A nanobody against a Neisseriaceae helix-turn-helix protein

A tryptophan on a helix marked the site, with a phenylalanine, a leucine and several charged side chains close by. The target was an HTH cro/C1-type domain-containing protein from Neisseriaceae, possibly just one domain of it, and the binder was a 123-residue nanobody. All structures and binding effects here were predicted by computer, and none is an experimental result.

Target sequence: MAEGYTLRQWLDEKRGRVKFLADKLQKHYSWVSQIANGNRKAPLDTAIKISELTGNAVSVESIAKAYKNKSSLLN

Starting nanobody: QVQLVESGGGLVQAGGSLRLSCAASESISNLYAVGWFRQAPGPEREFVATIFIEDGSTYYRNSVKGRFTISRDNAKNTVYLQMNNMKPEDTAVYYCAAVKIFEGSKPEVITYWGQGTQVTVSS

A model of the two together, with the target as the first chain:
């Protein structure tokens, strides 16, 4: 694992964080979960905002890596 | 605009301690989170620690957990990083970062950065 947090780890650590991100990003809960699980690619500007909303504990690189890792498994 | 001024950097021997301060230009109660990052010679600024202002919850890079403590003093508008049992690998420029959320019809999130303070750990 990287030295920082993944978005999935950050969301799971405290109840209500999916709702919090969804509200601040003006997205549905499922959209946030898809980003965290690597099922959806976050645009760069959105990934930056997500990172900031985690107090910068989750890096943009970590968010992008979830999608990259998941998409490579589909081959 | 939130201005952040780091202080407390310097030279310390391995095993020693330093306390960094990050003074904010406005009440830290208006901020969402305040954290510390560091940059050694090399490509990337790395996360060190963050504190969420509302509930005081803290997050640490694994390599500093148990050695570093982030804390806050609302009366002084200051966030601290207490660094104990320091190692040469901790040598870096340390940056304070504050996250502020602007509420409205479309919420905006902005991170403000200080200019950094040098920390050097000699063996």
């Amino acid at each position: 694992m990287a030295e920082g947090y993944t978005l999935r780890q950050w969301l799971d650590e405290k109840r209500g964080r999916v709702k919090f991100l969804a509200d601040k990003l003006q997205k549905h809960y499922s959209w946030v979960s898809q980003i965290a699980n690597g099922n959806r690619k976050a645009p760069l500007d959105t990934a930056i905002k997500i990172s900031e909303l985690t107090g910068n504990a989750v890096s943009v690189e970590s968010i992008a890596k979830a999608y990259k890792n998941k998409s490579s498994l589909l081959n | 605009q939130v201005q952040l001024v780091e202080s407390g950097g310097g030279l310390v021997q391995a095993g020693g301690s330093l306390r960094l301060s990050c003074a904010a230009s406005e009440s830290i109660s208006n901020l969402y989170a305040v954290g510390w990052f560091r940059q050694a010679p090399g490509p990337e600024r790395e996360f060190v620690a963050t504190i969420f202002i509302e509930d005081g919850s803290t997050y640490y890079r694994n390599s500093v957990k148990g050695r570093f403590t982030i804390s806050r003093d609302n009366a002084k508008n200051t966030v601290y990083l207490q660094m104990n049992n320091m190692k040469p690998e901790d040598t870096a420029v340390y940056y304070c970062a504050a996250v502020k959320i602007f509420e409205g019809s479309k919420p905006e999130v902005i991170t403000y950065w200080g200019q950094g303070t040098q920390v050097t750990v000699s063996s």

Numbering runs sequentially along each chain and follows no antibody scheme. Mutated residues always belong to the nanobody, and their partners to the target. Each mutant was made from, and compared with, the parent sequence, meaning the best design up to that point.

Glu103Gly removed a CDR3 carboxylate that formed a salt bridge with the target's Lys24. The modelled interface deteriorated. Glycine made no steady contact, and the nanobody's Pro107 also stopped resting against Lys24, suggesting that the charge pair helped hold the lysine beside the loop.

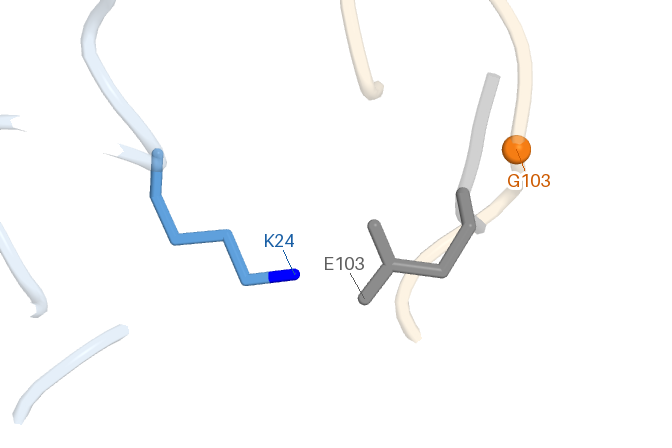
Glu103Gly near Lys24, with the old side chain in gray, the new residue in orange and target residues in blue. The close-ups each come from a single predicted structure, whose polar contacts are dashed; a bond that most other predictions lack is treated as absent in the text.

Phe52Tyr added a hydroxyl to a CDR2 ring that lay against the target's Trp10, Thr54 and Gly55. The modelled interface deteriorated sharply, and the nanobody could no longer be placed with confidence. Burying a hydroxyl costs it its water partners, which may have been too high a price beside the tryptophan.

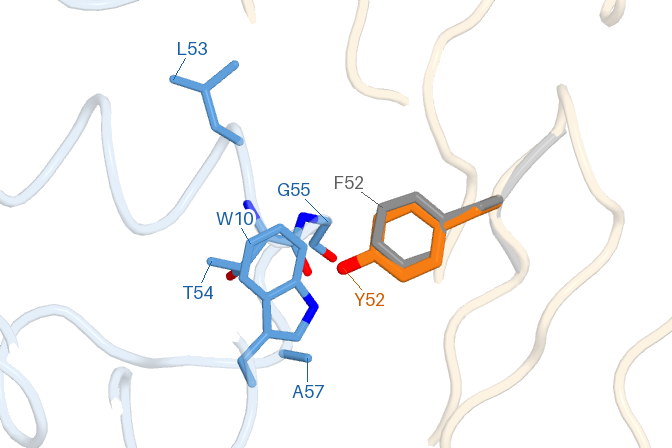
Phe52Tyr overlaid on the parent pose, with Trp10, Thr54 and Gly55.

Tyr32Val was paired with Ser105Asn. In CDR1, Tyr32 touched the target's Phe20 and Leu53 and hydrogen-bonded to the Leu53 backbone, while Ser105 in CDR3 used its own backbone to bond to Gln26. A large deterioration followed, leaving no reliable model of the complex. Valine has neither the ring nor the hydroxyl of tyrosine, but the two mutations could not be judged separately.

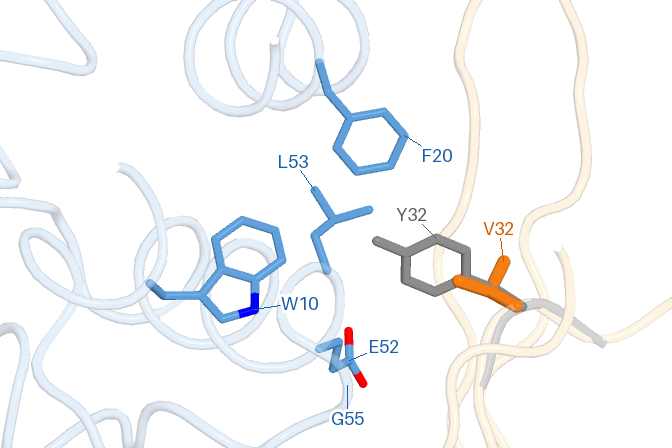
Tyr32Val overlaid on the parent pose, with Phe20 and Leu53.

Phe52Asn and Glu103Tyr replaced the ring against Trp10 and the acid paired with Lys24. The modelled interface deteriorated greatly, and the binding position became uncertain. A nonpolar contact and a charge pair had been given up at once, and either loss could have contributed.

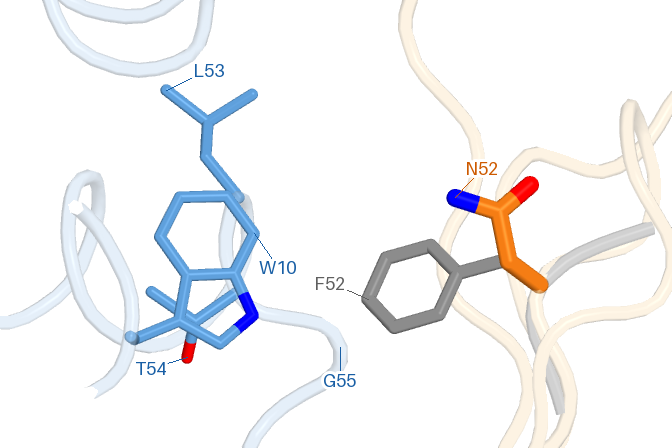
Phe52Asn overlaid on the parent pose, with Trp10, Thr54 and Gly55.

Val99Phe enlarged a CDR3 residue that rested on the target's Glu52, and Glu103Tyr again replaced the partner of Lys24. This modelled interface deteriorated heavily, with no dependable pose. The phenyl ring may have crowded the target's helix, although the missing acid was another possible cause.

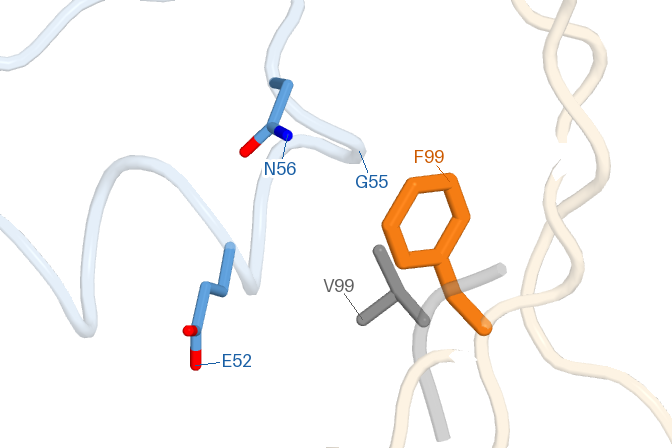
Val99Phe with Glu52, Gly55 and Asn56.

Ala33Asn changed a CDR1 residue that only grazed the target's Gly55. The modelled interface deteriorated. Asparagine brushed Glu52, Leu53, Thr54 and Gly55 without forming a hydrogen bond, so it probably brought a polar group into a tight space with nothing to repay it.

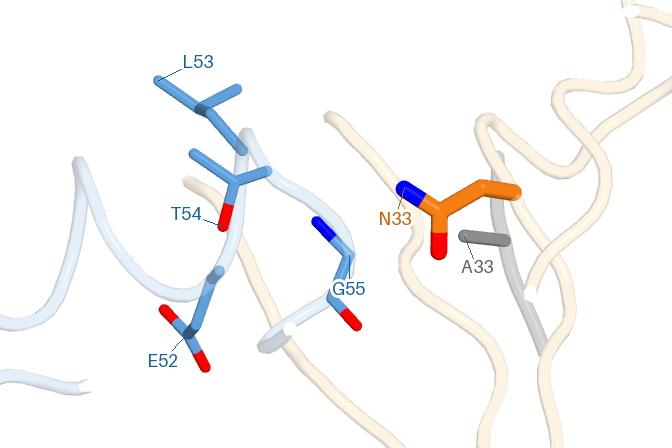
Ala33Asn with Glu52, Leu53, Thr54 and Gly55.

Tyr32Leu and Tyr59Asp exchanged the ring on Phe20 and Leu53 together with a second tyrosine, in CDR2. Tyr59 lay against the target's Tyr5, Trp10 and Glu13 and hydrogen-bonded to Glu13 and Arg17. The deterioration was severe, and no convincing pose emerged. Leucine cannot make a side-chain hydrogen bond, and a short aspartate would cover little surface while bringing negative charge toward Glu13. Either might have been responsible.

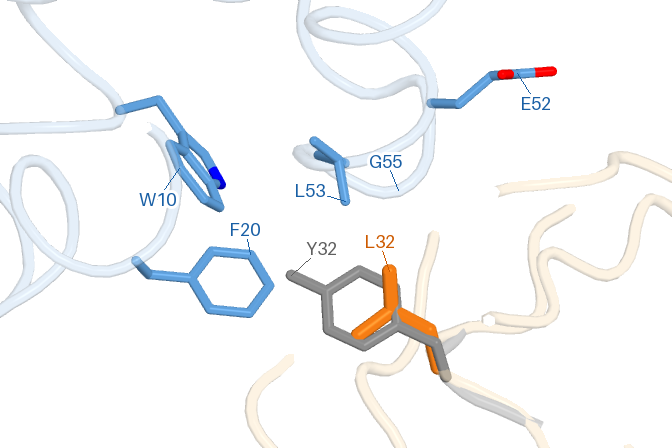
Tyr32Leu overlaid on the parent pose, with Phe20 and Leu53.

Phe52His put a smaller, more polar ring in place of the one touching Trp10, Thr54 and Gly55. The modelled interface deteriorated markedly and the placement was unreliable. As with tyrosine, aromatic character was not enough, which suggested that polar atoms were unwelcome here.

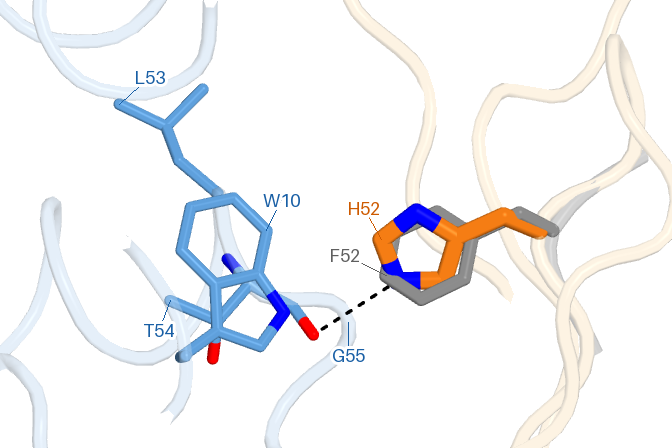
Phe52His with Trp10, Thr54 and Gly55.

Thr50Asp came with Pro107His. Thr50 in CDR2 hydrogen-bonded to the backbone of the target's Gly55, and Pro107 in CDR3 leaned on Lys24 and Gln26 while its backbone bonded to Lys49. The modelled interface deteriorated badly, without a trustworthy pose. Aspartate normally cannot donate a hydrogen bond as threonine does, and replacing proline may have loosened the loop.

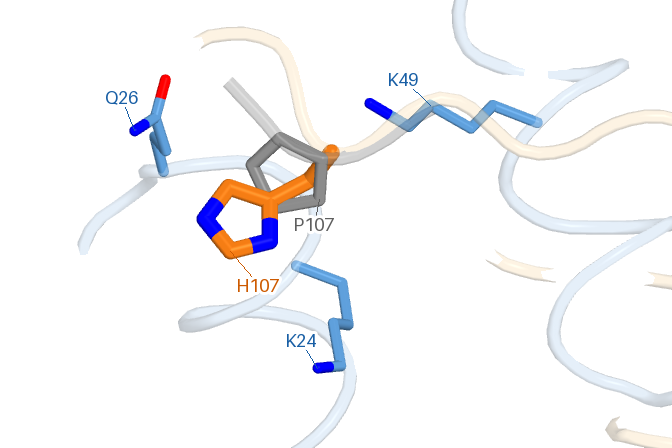
Pro107His overlaid on the parent pose, with Lys24, Gln26 and Lys49.

Phe52Tyr, at the Trp10 contact, was combined with Asp55Asn, which neutralized a CDR2 acid paired with the target's Lys14. The result was a steep deterioration and an uncertain placement. Tyrosine had done this alone, so little could be learned about Asp55.

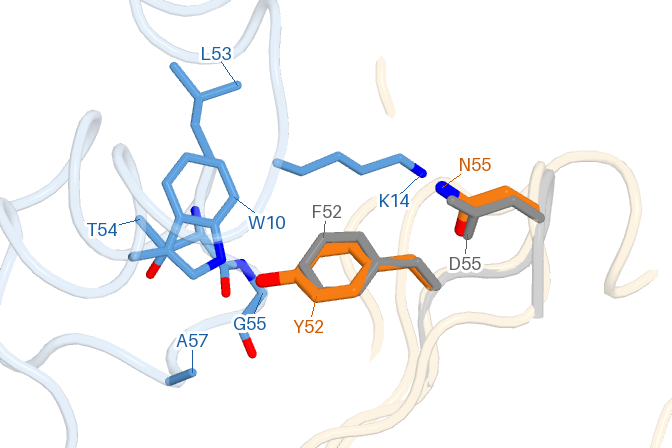
Phe52Tyr and Asp55Asn overlaid on the parent pose, with Trp10 and Lys14.

Thr50Asn and Pro107Lys revisited the hydrogen bond to Gly55 and the proline against Lys24 and Gln26. The modelled interface deteriorated greatly, and no pose could be trusted. A new lysine near the target's Lys24 and Lys49 could have been repelled, though the mutation at position 50 may also have mattered.

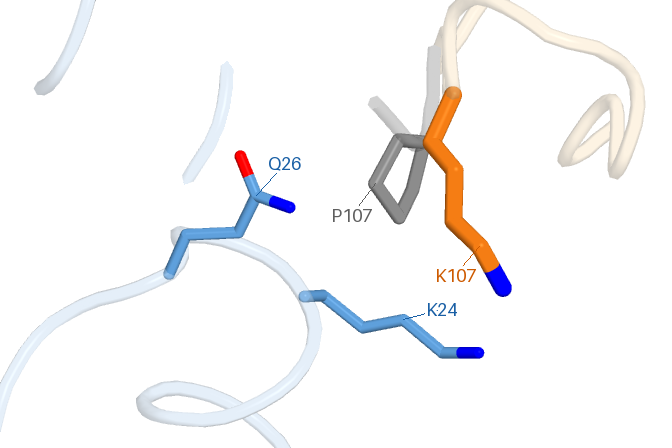
Pro107Lys overlaid on the parent pose, with Lys24 and Gln26.

Phe52Tyr, beside Trp10, was next joined by Glu108Arg, a charge reversal at a CDR3 position with no stable target contact. Once more the modelled interface deteriorated sharply and its geometry was uncertain. The tyrosine was sufficient to account for this, and arginine offered no evident rescue.

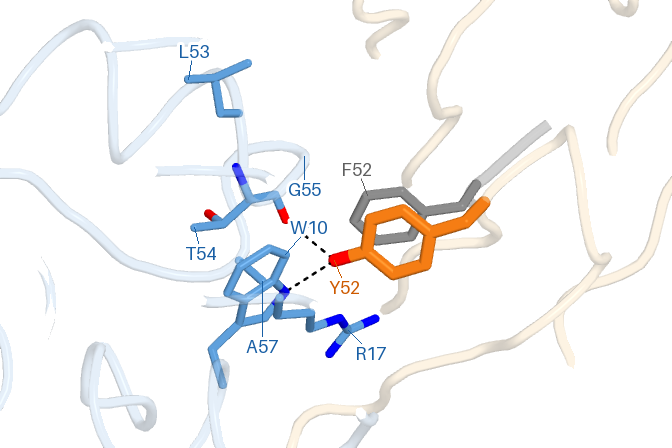
Phe52Tyr with Trp10, Arg17, Thr54 and Gly55.

Asp55Met replaced the partner of Lys14, and Ile110Pro changed a CDR3 residue that only skimmed the target's Glu52. The deterioration was large, with no settled placement. Methionine cannot form a salt bridge, and proline may have distorted the backbone between the nanobody's Val109 and Thr111, both of which contacted Glu52.

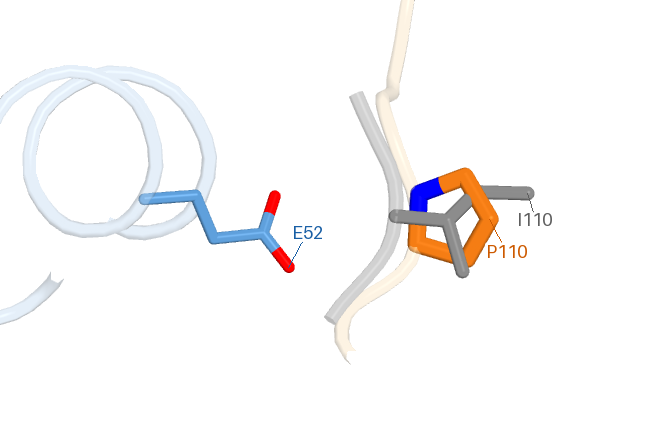
Ile110Pro overlaid on the parent pose, with Glu52.

Tyr32His shortened the aromatic residue that lay on Phe20 and Leu53 and bonded to the Leu53 backbone. The modelled interface improved, and this mutant became the parent sequence. Histidine kept all of those interactions. The nanobody's Ile101 now also reached Phe20, while its Phe52 lost touch with Gly55. A smaller ring that could still hydrogen-bond may have let CDR3 settle closer to the hydrophobic patch.

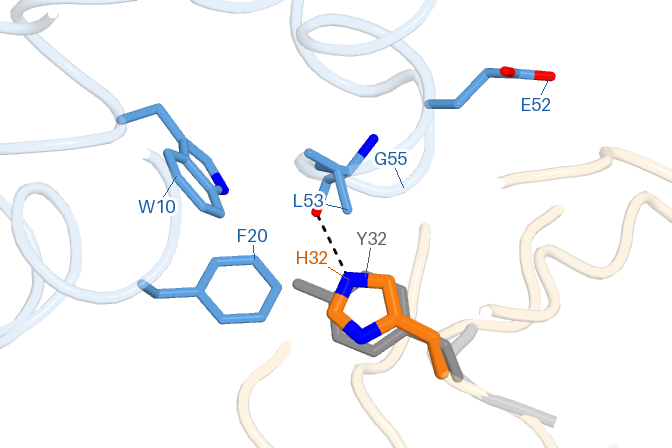
Tyr32His with Phe20, Leu53 and neighbouring target residues.

Phe52Tyr was tried on this background with Asp55Glu. Phe52 now touched Trp10 and Thr54, and Asp55 both leaned on Lys14 and formed a salt bridge with it. The modelled interface deteriorated substantially. Glutamate kept the Lys14 interactions, while tyrosine hydrogen-bonded to Trp10 and the Thr54 backbone. It still rested on Thr54 but no longer on Trp10, and the framework's Phe47 lost a contact with the target's Tyr5. The new bonds apparently did not repay the cost of a polar group here, although glutamate's share was not isolated.

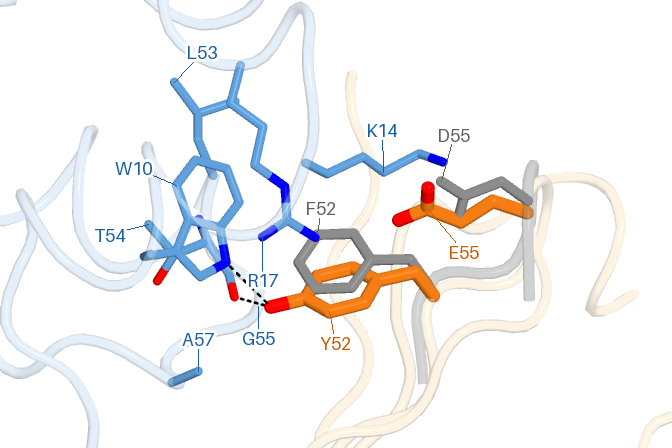
Phe52Tyr and Asp55Glu with Trp10, Lys14 and Thr54.

Phe52Pro and Ser105Arg changed the ring on Trp10 and Thr54 and the residue whose backbone bonded to Gln26. The modelled interface improved, and both mutations entered the parent sequence. Proline only just reached Thr54, and arginine kept the backbone bond. Elsewhere, the nanobody's Ala33 closed onto Gly55, Thr50 onto Ala57, and Asp55 formed a salt bridge with Arg17. In the framework, Phe47 left the target's Tyr5 and Ala57, and Glu44 was no longer near the like-charged Glu61 of the target.

The phenyl ring was therefore dispensable in this setting. A compact nonpolar residue may have let the nanobody shift into a closer fit, but neither mutation was tested alone, so the credit stayed with the pair.

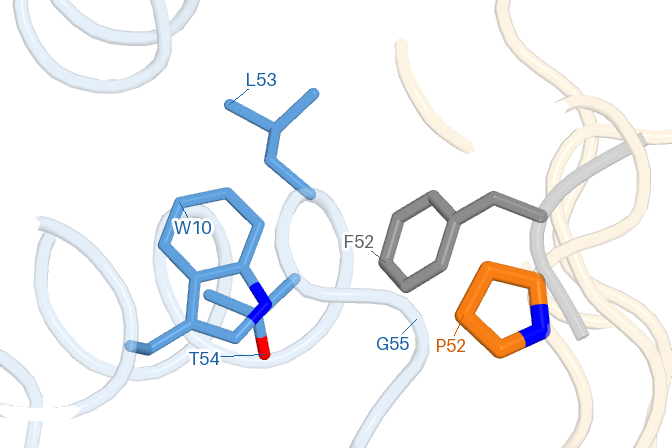
Phe52Pro with Trp10, Thr54 and Gly55.

Ile101Val trimmed one carbon from a CDR3 side chain that touched the target's Phe20, Lys24 and Leu53. The modelled interface deteriorated sharply. Valine retained only Lys24 and seemed too short to reach the two hydrophobic residues.

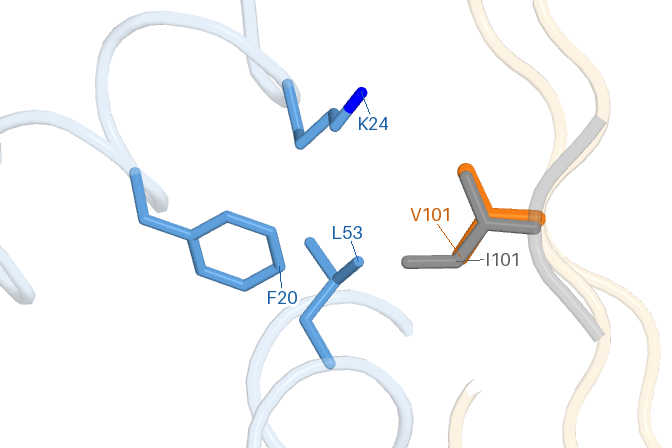
Ile101Val with Phe20, Lys24 and Leu53.

Glu103Ser substituted a small neutral side chain for the acid paired with Lys24. A large deterioration resulted. Serine found no lasting partner, and the nanobody's Pro107 lost its contact with Gln26 and its backbone bond to Lys49, although the framework's Arg61 gained a contact with the target's Glu3. As with glycine, the disturbance spread along CDR3, implying that the salt bridge helped position the loop.

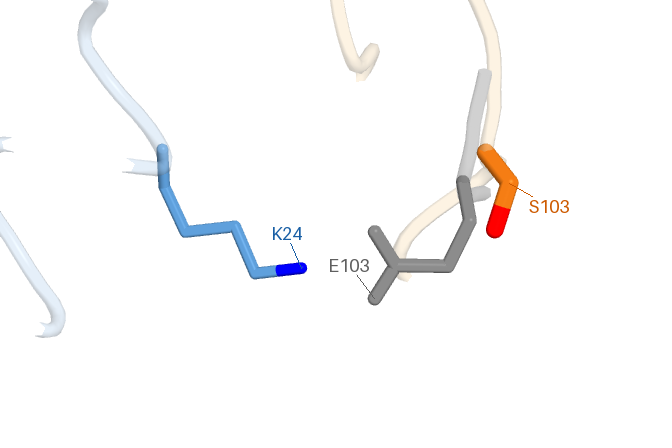
Glu103Ser with Lys24.

Val99Ile and Ile101Tyr enlarged the residue on Glu52 and the one spanning Phe20, Lys24 and Leu53. The modelled interface deteriorated greatly. Ile99 kept Glu52 and added Gly55, while Tyr101 lay on Lys24 and bonded to its backbone but missed Phe20 and Leu53. Arg105 lost its bond to Gln26, and Pro107 its hold on Lys24 and Lys49. Tyrosine had abandoned the same patch as valine, making it the likelier cause, though Val99Ile could not be cleared.

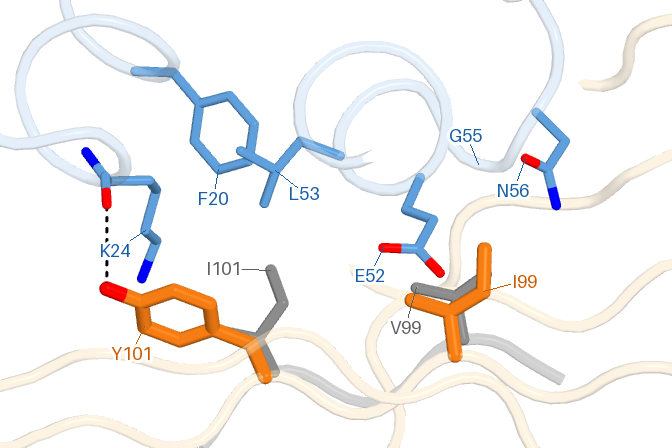
Val99Ile and Ile101Tyr with Phe20, Lys24, Glu52 and Leu53.

The best design overall carried Tyr32His, Phe52Pro and Ser105Arg. Its modelled interface was confidently predicted and much improved over the starting one.

Final nanobody: QVQLVESGGGLVQAGGSLRLSCAASESISNLHAVGWFRQAPGPEREFVATIPIEDGSTYYRNSVKGRFTISRDNAKNTVYLQMNNMKPEDTAVYYCAAVKIFEGRKPEVITYWGQGTQVTVSS

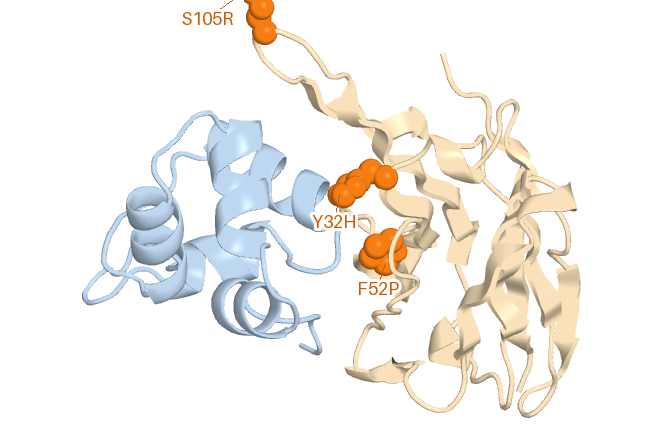
The final complex, with the target in pale blue, the nanobody in pale orange and the changed side chains as orange spheres.

For this target, the predictions favored covering its Phe20 and Leu53 with two binder residues: at 32, a compact ring able to hydrogen-bond to the Leu53 backbone, and at 101, an aliphatic side chain with the reach of isoleucine. They also favored an acid at binder position 103 to pair with the target's Lys24, and a small residue at 33 against its Gly55. Position 52, near Trp10, did best when nonpolar, with proline in the best design alongside Arg105.

Other binder contacts persisted but were never tested singly. Tyr59 covered the target's Tyr5, Trp10, Glu13 and Ala57, Thr50 bonded to the Gly55 backbone, and Asp55 paired with Arg17. Pro107 sat among Lys24, Gln26 and Lys49, while Val99, Val109 and Thr111 gathered around Glu52. The predictions argued for preserving these and for avoiding polar side chains at 52, a larger polar one at 33, a shorter one or probably a bulky ring at 101, and any loss of the negative charge at 103.